Nanobody substitutions against a CpXC domain-containing protein

The surface covered by this nanobody consisted mainly of short strands and adjoining loops on a CpXC domain-containing protein from the Terrabacteria group. Every structure and binding effect described here was predicted by computation, not measured.

Target: MGKLRLWVMCKSCGREFDTRMRLDRKSFERGTLAANYHLCPHCGQRLTYRKADYLIQEEQPKSTITPPE

Starting nanobody: DVQLVESGGGLVNPGGSLRLSCAASGRSLSDYIVGWFRQAPGKEREFVVAIWGGNVTQDAVSLEGRFTISRDNAKNTVYLQINSLRPEDTAVYYCASGRIREGFFPQPAANYDYWGQGTLVTVSS

Backbone model:
């Protein structure tokens, strides 16, 4: 199991950005992320986001992975 | 109470790497947020990276992923790996710990209750 990357859609400019949060799925499911502040790199607005606002991207572990065909 | 002691600072060449340590006594860091901050001369203290819970991390976007935090619970120690060092990384680096609270986020220094004395990192130009 790799770590999750959390993205949001900026509430001001509408562009997606990486919040730079990294965590395993168990931690995400157990955590309360209410009122998290993130700075949008596209427009510079720092706004709050809730757990439902996050877009989840699975990240591959740093172990060696054979490329698929 | 938690006592935090940073170590590992020193003089390094640009492009080099350095690992800082933050050793804790008094209480286990595994149940707390631990963050690294830095303060360059004449500037305000700046968030670098934090770790909490089941190894949840968040770094500062401006640092471009060059700063990696890790935790060794058996040694009650948190590490900061700094890669691709630049002269602008010259600063005193501080380790801090605090409790996880509702509405938590790691960037404000006010969320941290205990602070180390700092360790100086100097990157030559």
């Amino acid at each position: 199991m790799g770590k999750l990357r959390l993205w949001v859609m900026c509430k001001s400019c509408g562009r997606e950005f990486d919040t730079r949060m990294r965590l395993d799925r168990k931690s995400f499911e157990r955590g309360t992320l209410a009122a998290n502040y993130h700075l949008c790199p596209h427009c510079g607005q720092r706004l709050t986001y809730r757990k439902a606002d996050y877009l989840i991207q699975e990240e591959q572990p740093k172990s060696t992975i054979t490329p698929p065909e | 109470d938690v006592q935090l002691v940073e170590s590992g600072g020193g003089l390094v060449n640009p492009g080099g790497s350095l690992r800082l340590s933050c050793a804790a006594s008094g209480r286990s860091l595994s149940d707390y947020i631990v963050g690294w901050f830095r303060q360059a001369p004449g500037k305000e203290r700046e968030f670098v990276v934090a770790i909490w819970g089941g190894n949840v991390t968040q770094d500062a976007v401006s640092l471009e992923g060059r700063f990696t935090i890790s935790r060794d619970n058996a040694k009650n120690t948190v590490y900061l790996q700094i890669n691709s060092l630049r002269p602008e990384d010259t600063a005193v680096y501080y380790c801090a710990s605090g409790r996880i609270r509702e509405g938590f986020f790691p960037q404000p220094a006010a969320n941290y209750d205990y602070w180390g004395q700092g360790t100086l990192v100097t990157v030559s130009s």

Numbering is sequential along each chain, with no antibody scheme. Initially, the binder's CDR2 loop lay along target residues Thr19 to Leu23, while its CDR3 loop reached target Tyr37. Each variant was compared with the template, the best design so far, which at first was the starting nanobody.

1. T57S+Q107M was computed to be unfavorable. Binder Thr57 had paired backbones with target Arg22, while Gln107 in CDR3 had no consistent partner. The variant could not be placed reliably on the target. Serine favors strands less than threonine and may have loosened the pairing, but neither substitution was tested alone.

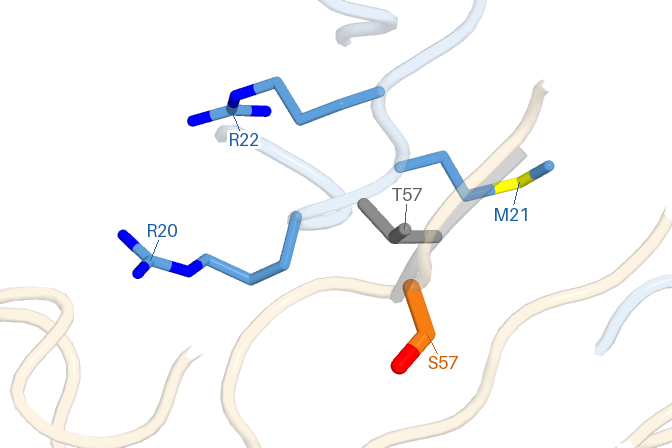
T57S near target Arg20, Met21 and Arg22, overlaid on the template's pose, with the old side chain gray, the new one orange and the target blue. Dashes in these pictures mark polar contacts in a single prediction; the text counts only contacts that most of the models share.

2. With D59E+G103I, computed binding went down. Binder Asp59 had formed a salt bridge with target Arg20, and Gly103 in CDR3 had grazed target Ala34. Glutamate keeps the charge but reaches farther, and isoleucine adds bulk. With no dependable pose, the cause remained unclear.

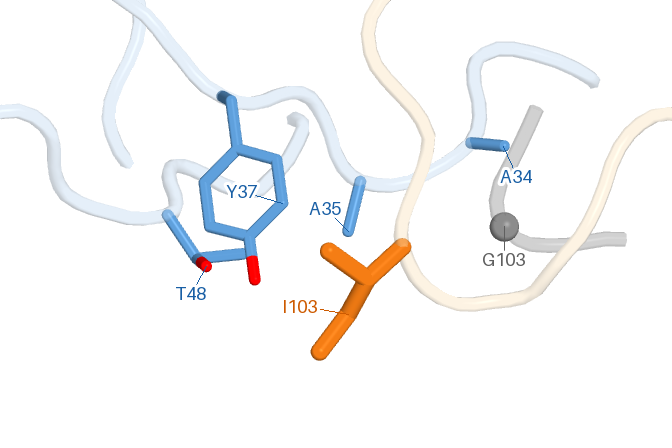
G103I near target Ala34, Ala35, Tyr37 and Thr48.

3. G54E left predicted binding about level. Gly54 in CDR2 had brushed target Asp24 and Ser27, whereas glutamate formed a salt bridge with target Arg30. Exposed charge pairs often gain little over contact with water, which may explain why the template stayed.

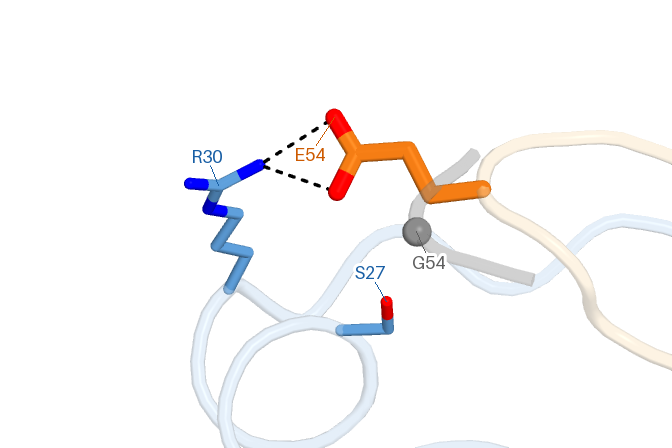
G54E near target Ser27 and Arg30.

4. T57V+Q58Y came out behind in the prediction. Beside Thr57's backbone pairing, binder Gln58 had hydrogen-bonded to the backbone of target Thr19 and rested against Arg20 and Met21. No reliable pose emerged. Valine suits strands, so the bulky tyrosine was a plausible but unproven cause.

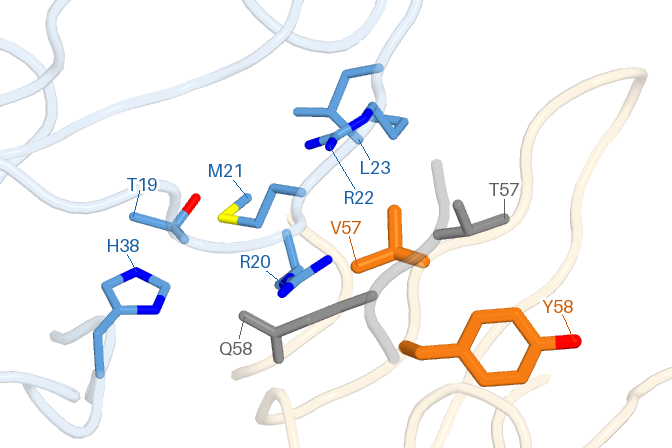
T57V+Q58Y near target Thr19 to Leu23 and His38.

5. D59W was expected to hurt binding. Binder Asp59 had both leaned against target Arg20 and paired with its charge, and the tryptophan variant found no convincing placement. Losing the charge, adding a large ring, or both probably disrupted this spot.

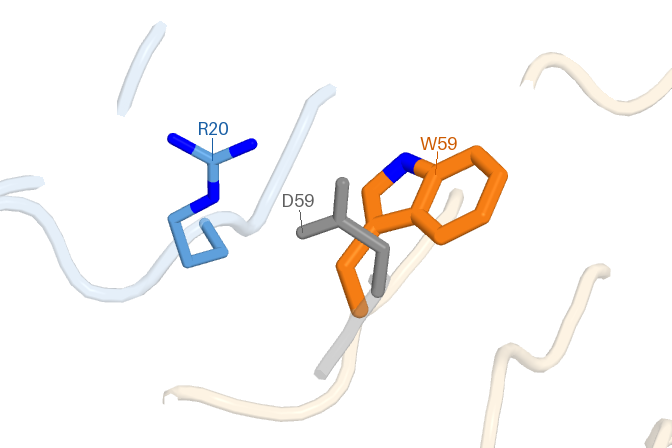
D59W near target Arg20, overlaid on the template's pose.

6. Q58M made little difference to computed binding and was not kept. Methionine preserved Gln58's packing against target Arg20 and Met21 but lacked its hydrogen bond to Thr19. That bond thus appeared dispensable when a flexible side chain of similar size filled the space.

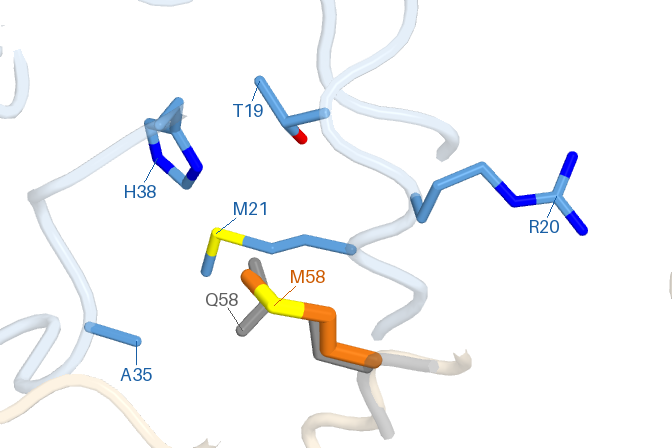
Q58M near target Thr19, Arg20, Met21, Ala35 and His38.

7. The modelled interaction got weaker with W52F+N55Q. In CDR2, Trp52 had lightly touched target Met21, and Asn55 had made a backbone hydrogen bond to target Lys3. The variant's position was uncertain. A smaller ring or the loss of asparagine, which often supports tight turns, might have reshaped the loop.

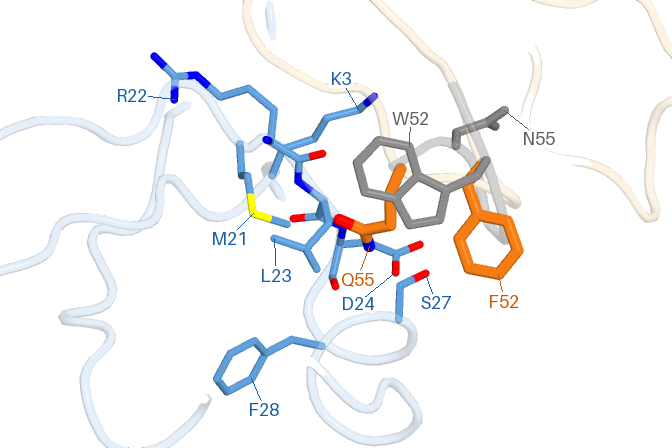
W52F+N55Q near target Lys3, Met21 and Leu23, overlaid on the template's pose.

8. F105W was computed to be roughly neutral. Tryptophan lay against target Tyr37, as Phe105 in CDR3 had. The larger ring apparently found nothing more to grip, and the template was unchanged.

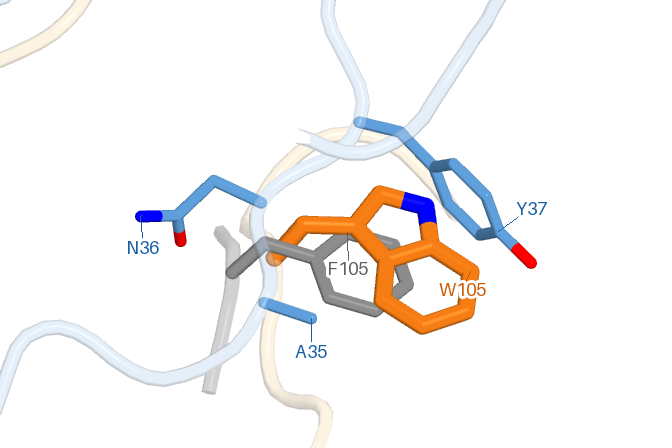
F105W near target Ala35, Asn36 and Tyr37.

9. After F104T, predicted binding held about steady. Binder Phe104 had skimmed target Ala34 and Asn36, while threonine skimmed Ala35 and Tyr37. Neither engaged firmly, suggesting that the ring contributed little. Threonine was not adopted.

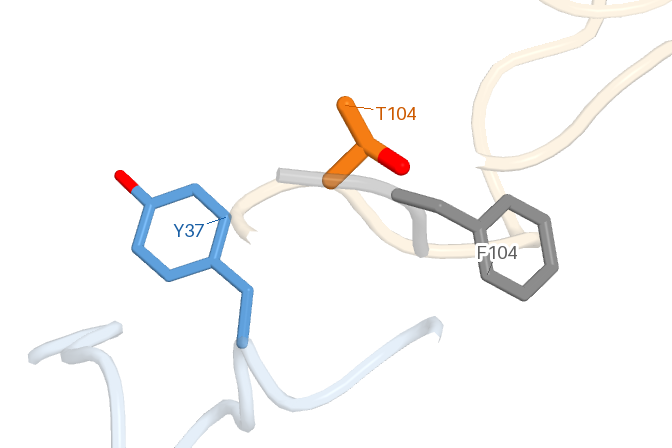
F104T near target Tyr37, with the old binder overlaid on the new pose.

10. G103Q came out about even in the prediction. Binder Gly103's faint contact with target Ala34 gave way to an equally faint one with Asn36. There seemed to be room for a side chain, but the polar glutamine made little use of it and was dropped.

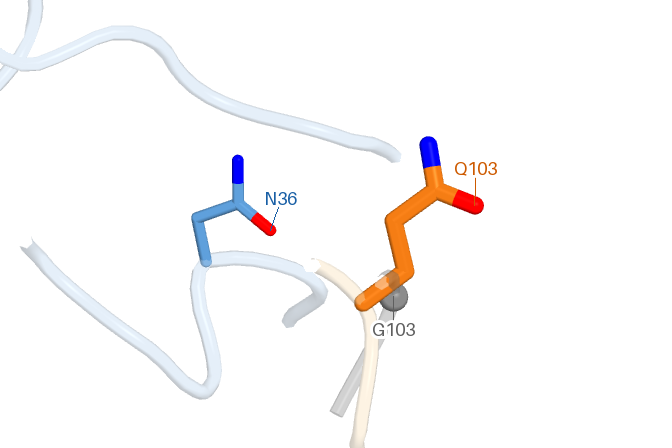
G103Q near target Asn36, with the old binder overlaid on the new pose.

11. Computed binding fell with N55Q+V56T. Binder Asn55 had bonded to target Lys3, and Val56 had packed against target Leu23. No trustworthy pose remained. Both variants carrying Gln55 had now lost ground, casting suspicion on it, although it never appeared alone.

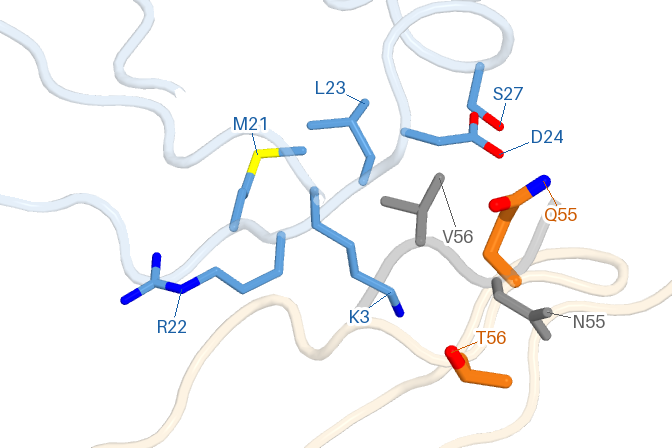
N55Q+V56T near target Lys3, Leu23 and Ser27, overlaid on the template's pose.

12. V56T+F105P had no clear effect on the modelled interaction. Threonine, shaped much like valine, still met target Leu23, and proline replaced phenylalanine against target Tyr37. Neither was retained, but this tolerance of Thr56 pointed further toward Gln55 as the previous variant's problem.

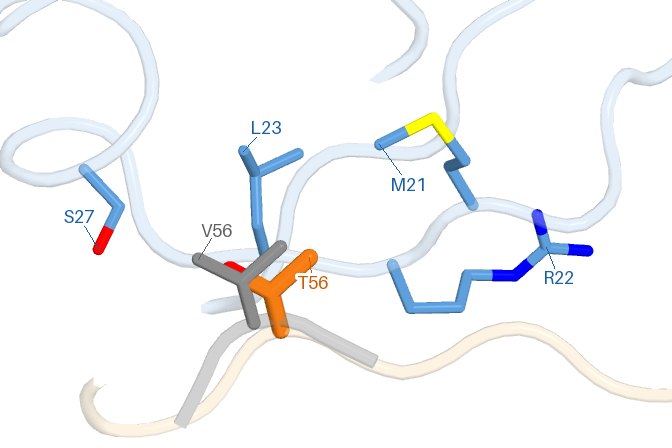
V56T near target Met21, Arg22, Leu23 and Ser27.

13. G103V+F104M was computed to be strongly favorable and became the template. Binder Gly103 and Phe104 had only grazed the target. Now Val103 packed against target Ala35, Asn36, Tyr37 and Thr48, while Met104 formed backbone-to-backbone hydrogen bonds with Ala35 and Tyr37. Binder Val56 also reached target Leu33. Valine favors an extended backbone, so CDR3 may have settled along the target's strand edge, though the credit belonged to the pair.

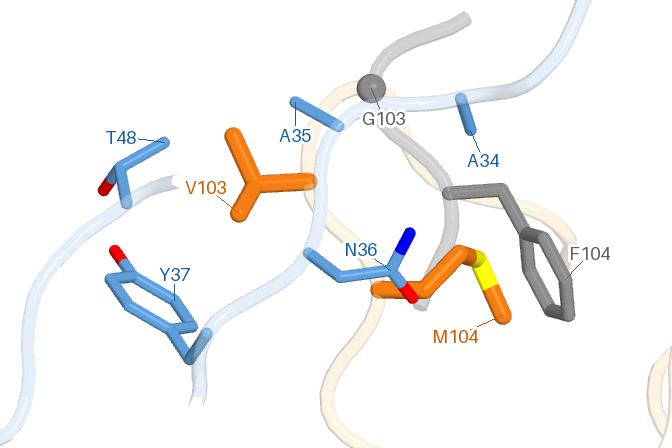
G103V+F104M near target Ala34 to Tyr37 and Thr48.

14. On the new template, G54E was expected to help binding, and it was carried forward. Binder Gly54 had by now formed a backbone hydrogen bond to target Ser27. Glutamate only brushed Ser27 and Gly31, without the earlier salt bridge to Arg30. These contacts did not explain the gain, but the contrast with variant 3 suggested that the effect depended on the rest of the binder.

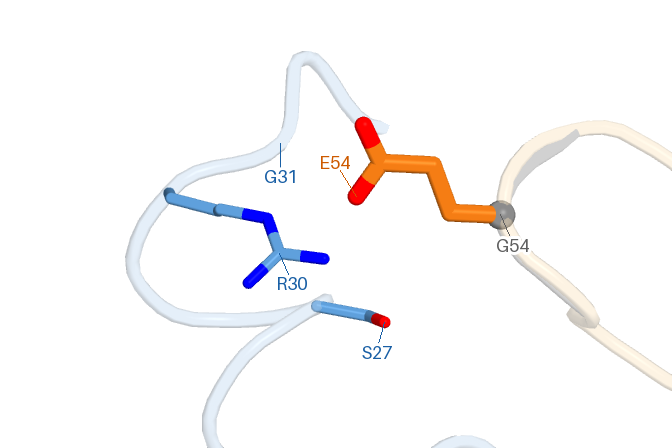
G54E near target Ser27, Arg30 and Gly31.

15. E54G+M104I came out far behind in the prediction. Gly54 regained its bond to target Ser27, and Ile104 kept methionine's backbone bonds while adding packing against target Ala34 and Asn36. However, binder Val56 lost target Leu33, and binder Glu102 lost a backbone bond to target Ala35. The reversion undid a plain gain, and the large drop suggested that the branched isoleucine also hurt, perhaps by shifting the loops.

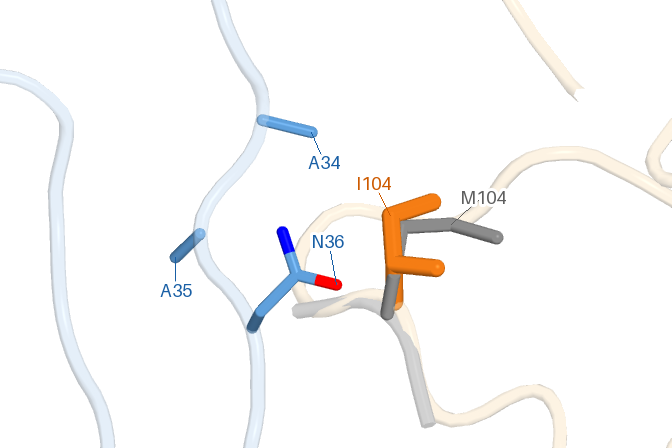
M104I near target Ala34, Ala35 and Asn36.

16. With T57I+Q58G, the modelled interaction got much weaker. Binder Thr57 had paired with target Arg22, and Gln58 had contacted Thr19, Arg20 and Met21. The variant could not be positioned with confidence. Glycine removes side-chain packing and makes a strand more flexible, a likely cost, although isoleucine may have contributed.

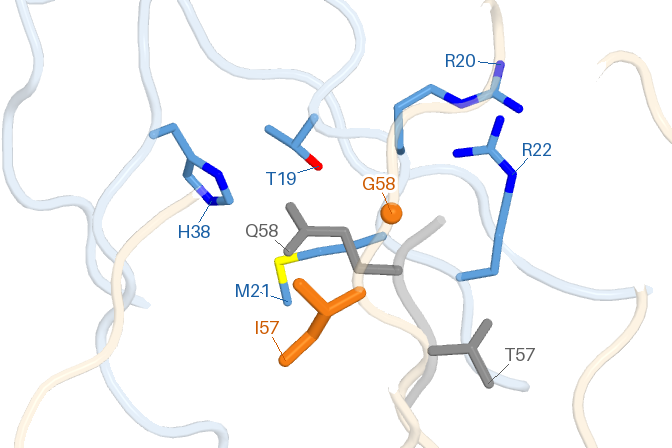
T57I+Q58G near target Thr19 to Arg22 and His38, overlaid on the template's pose.

The best design was variant 14, carrying G54E+G103V+F104M. Its predicted binding was far better than the starting nanobody's, with moderate confidence in the modelled interface.

Final nanobody: DVQLVESGGGLVNPGGSLRLSCAASGRSLSDYIVGWFRQAPGKEREFVVAIWGENVTQDAVSLEGRFTISRDNAKNTVYLQINSLRPEDTAVYYCASGRIREVMFPQPAANYDYWGQGTLVTVSS

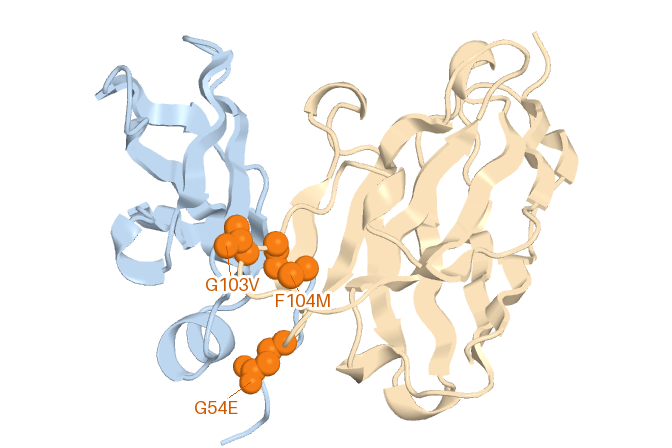
The final complex, with the target pale blue, the binder pale orange and the side chains that differ from the start as orange spheres.

The predictions favored a binder that paired its backbone with two stretches of this target. Along target Thr19 to Leu23, they favored Thr57 opposite Arg22, a compact valine or threonine at binder position 56 against Leu23, and a flexible glutamine or methionine at 58 over Arg20 and Met21. Acidic Asp59 and framework Val61 met target Arg20.

Along target Ala35 to Tyr37, they favored backbone bonds from binder positions 102 and 104, with small, hydrophobic Val103 and unbranched Met104 together. Position 105 covered Tyr37, also reaching Arg46 in the final design, and had accepted several ring-shaped side chains in the starting background. Glu54 was favored only alongside the new CDR3 pair.

The predictions argued against tryptophan at binder position 59 and, less directly, against glutamine at 55, isoleucine at 104, and changing 57 and 58 together.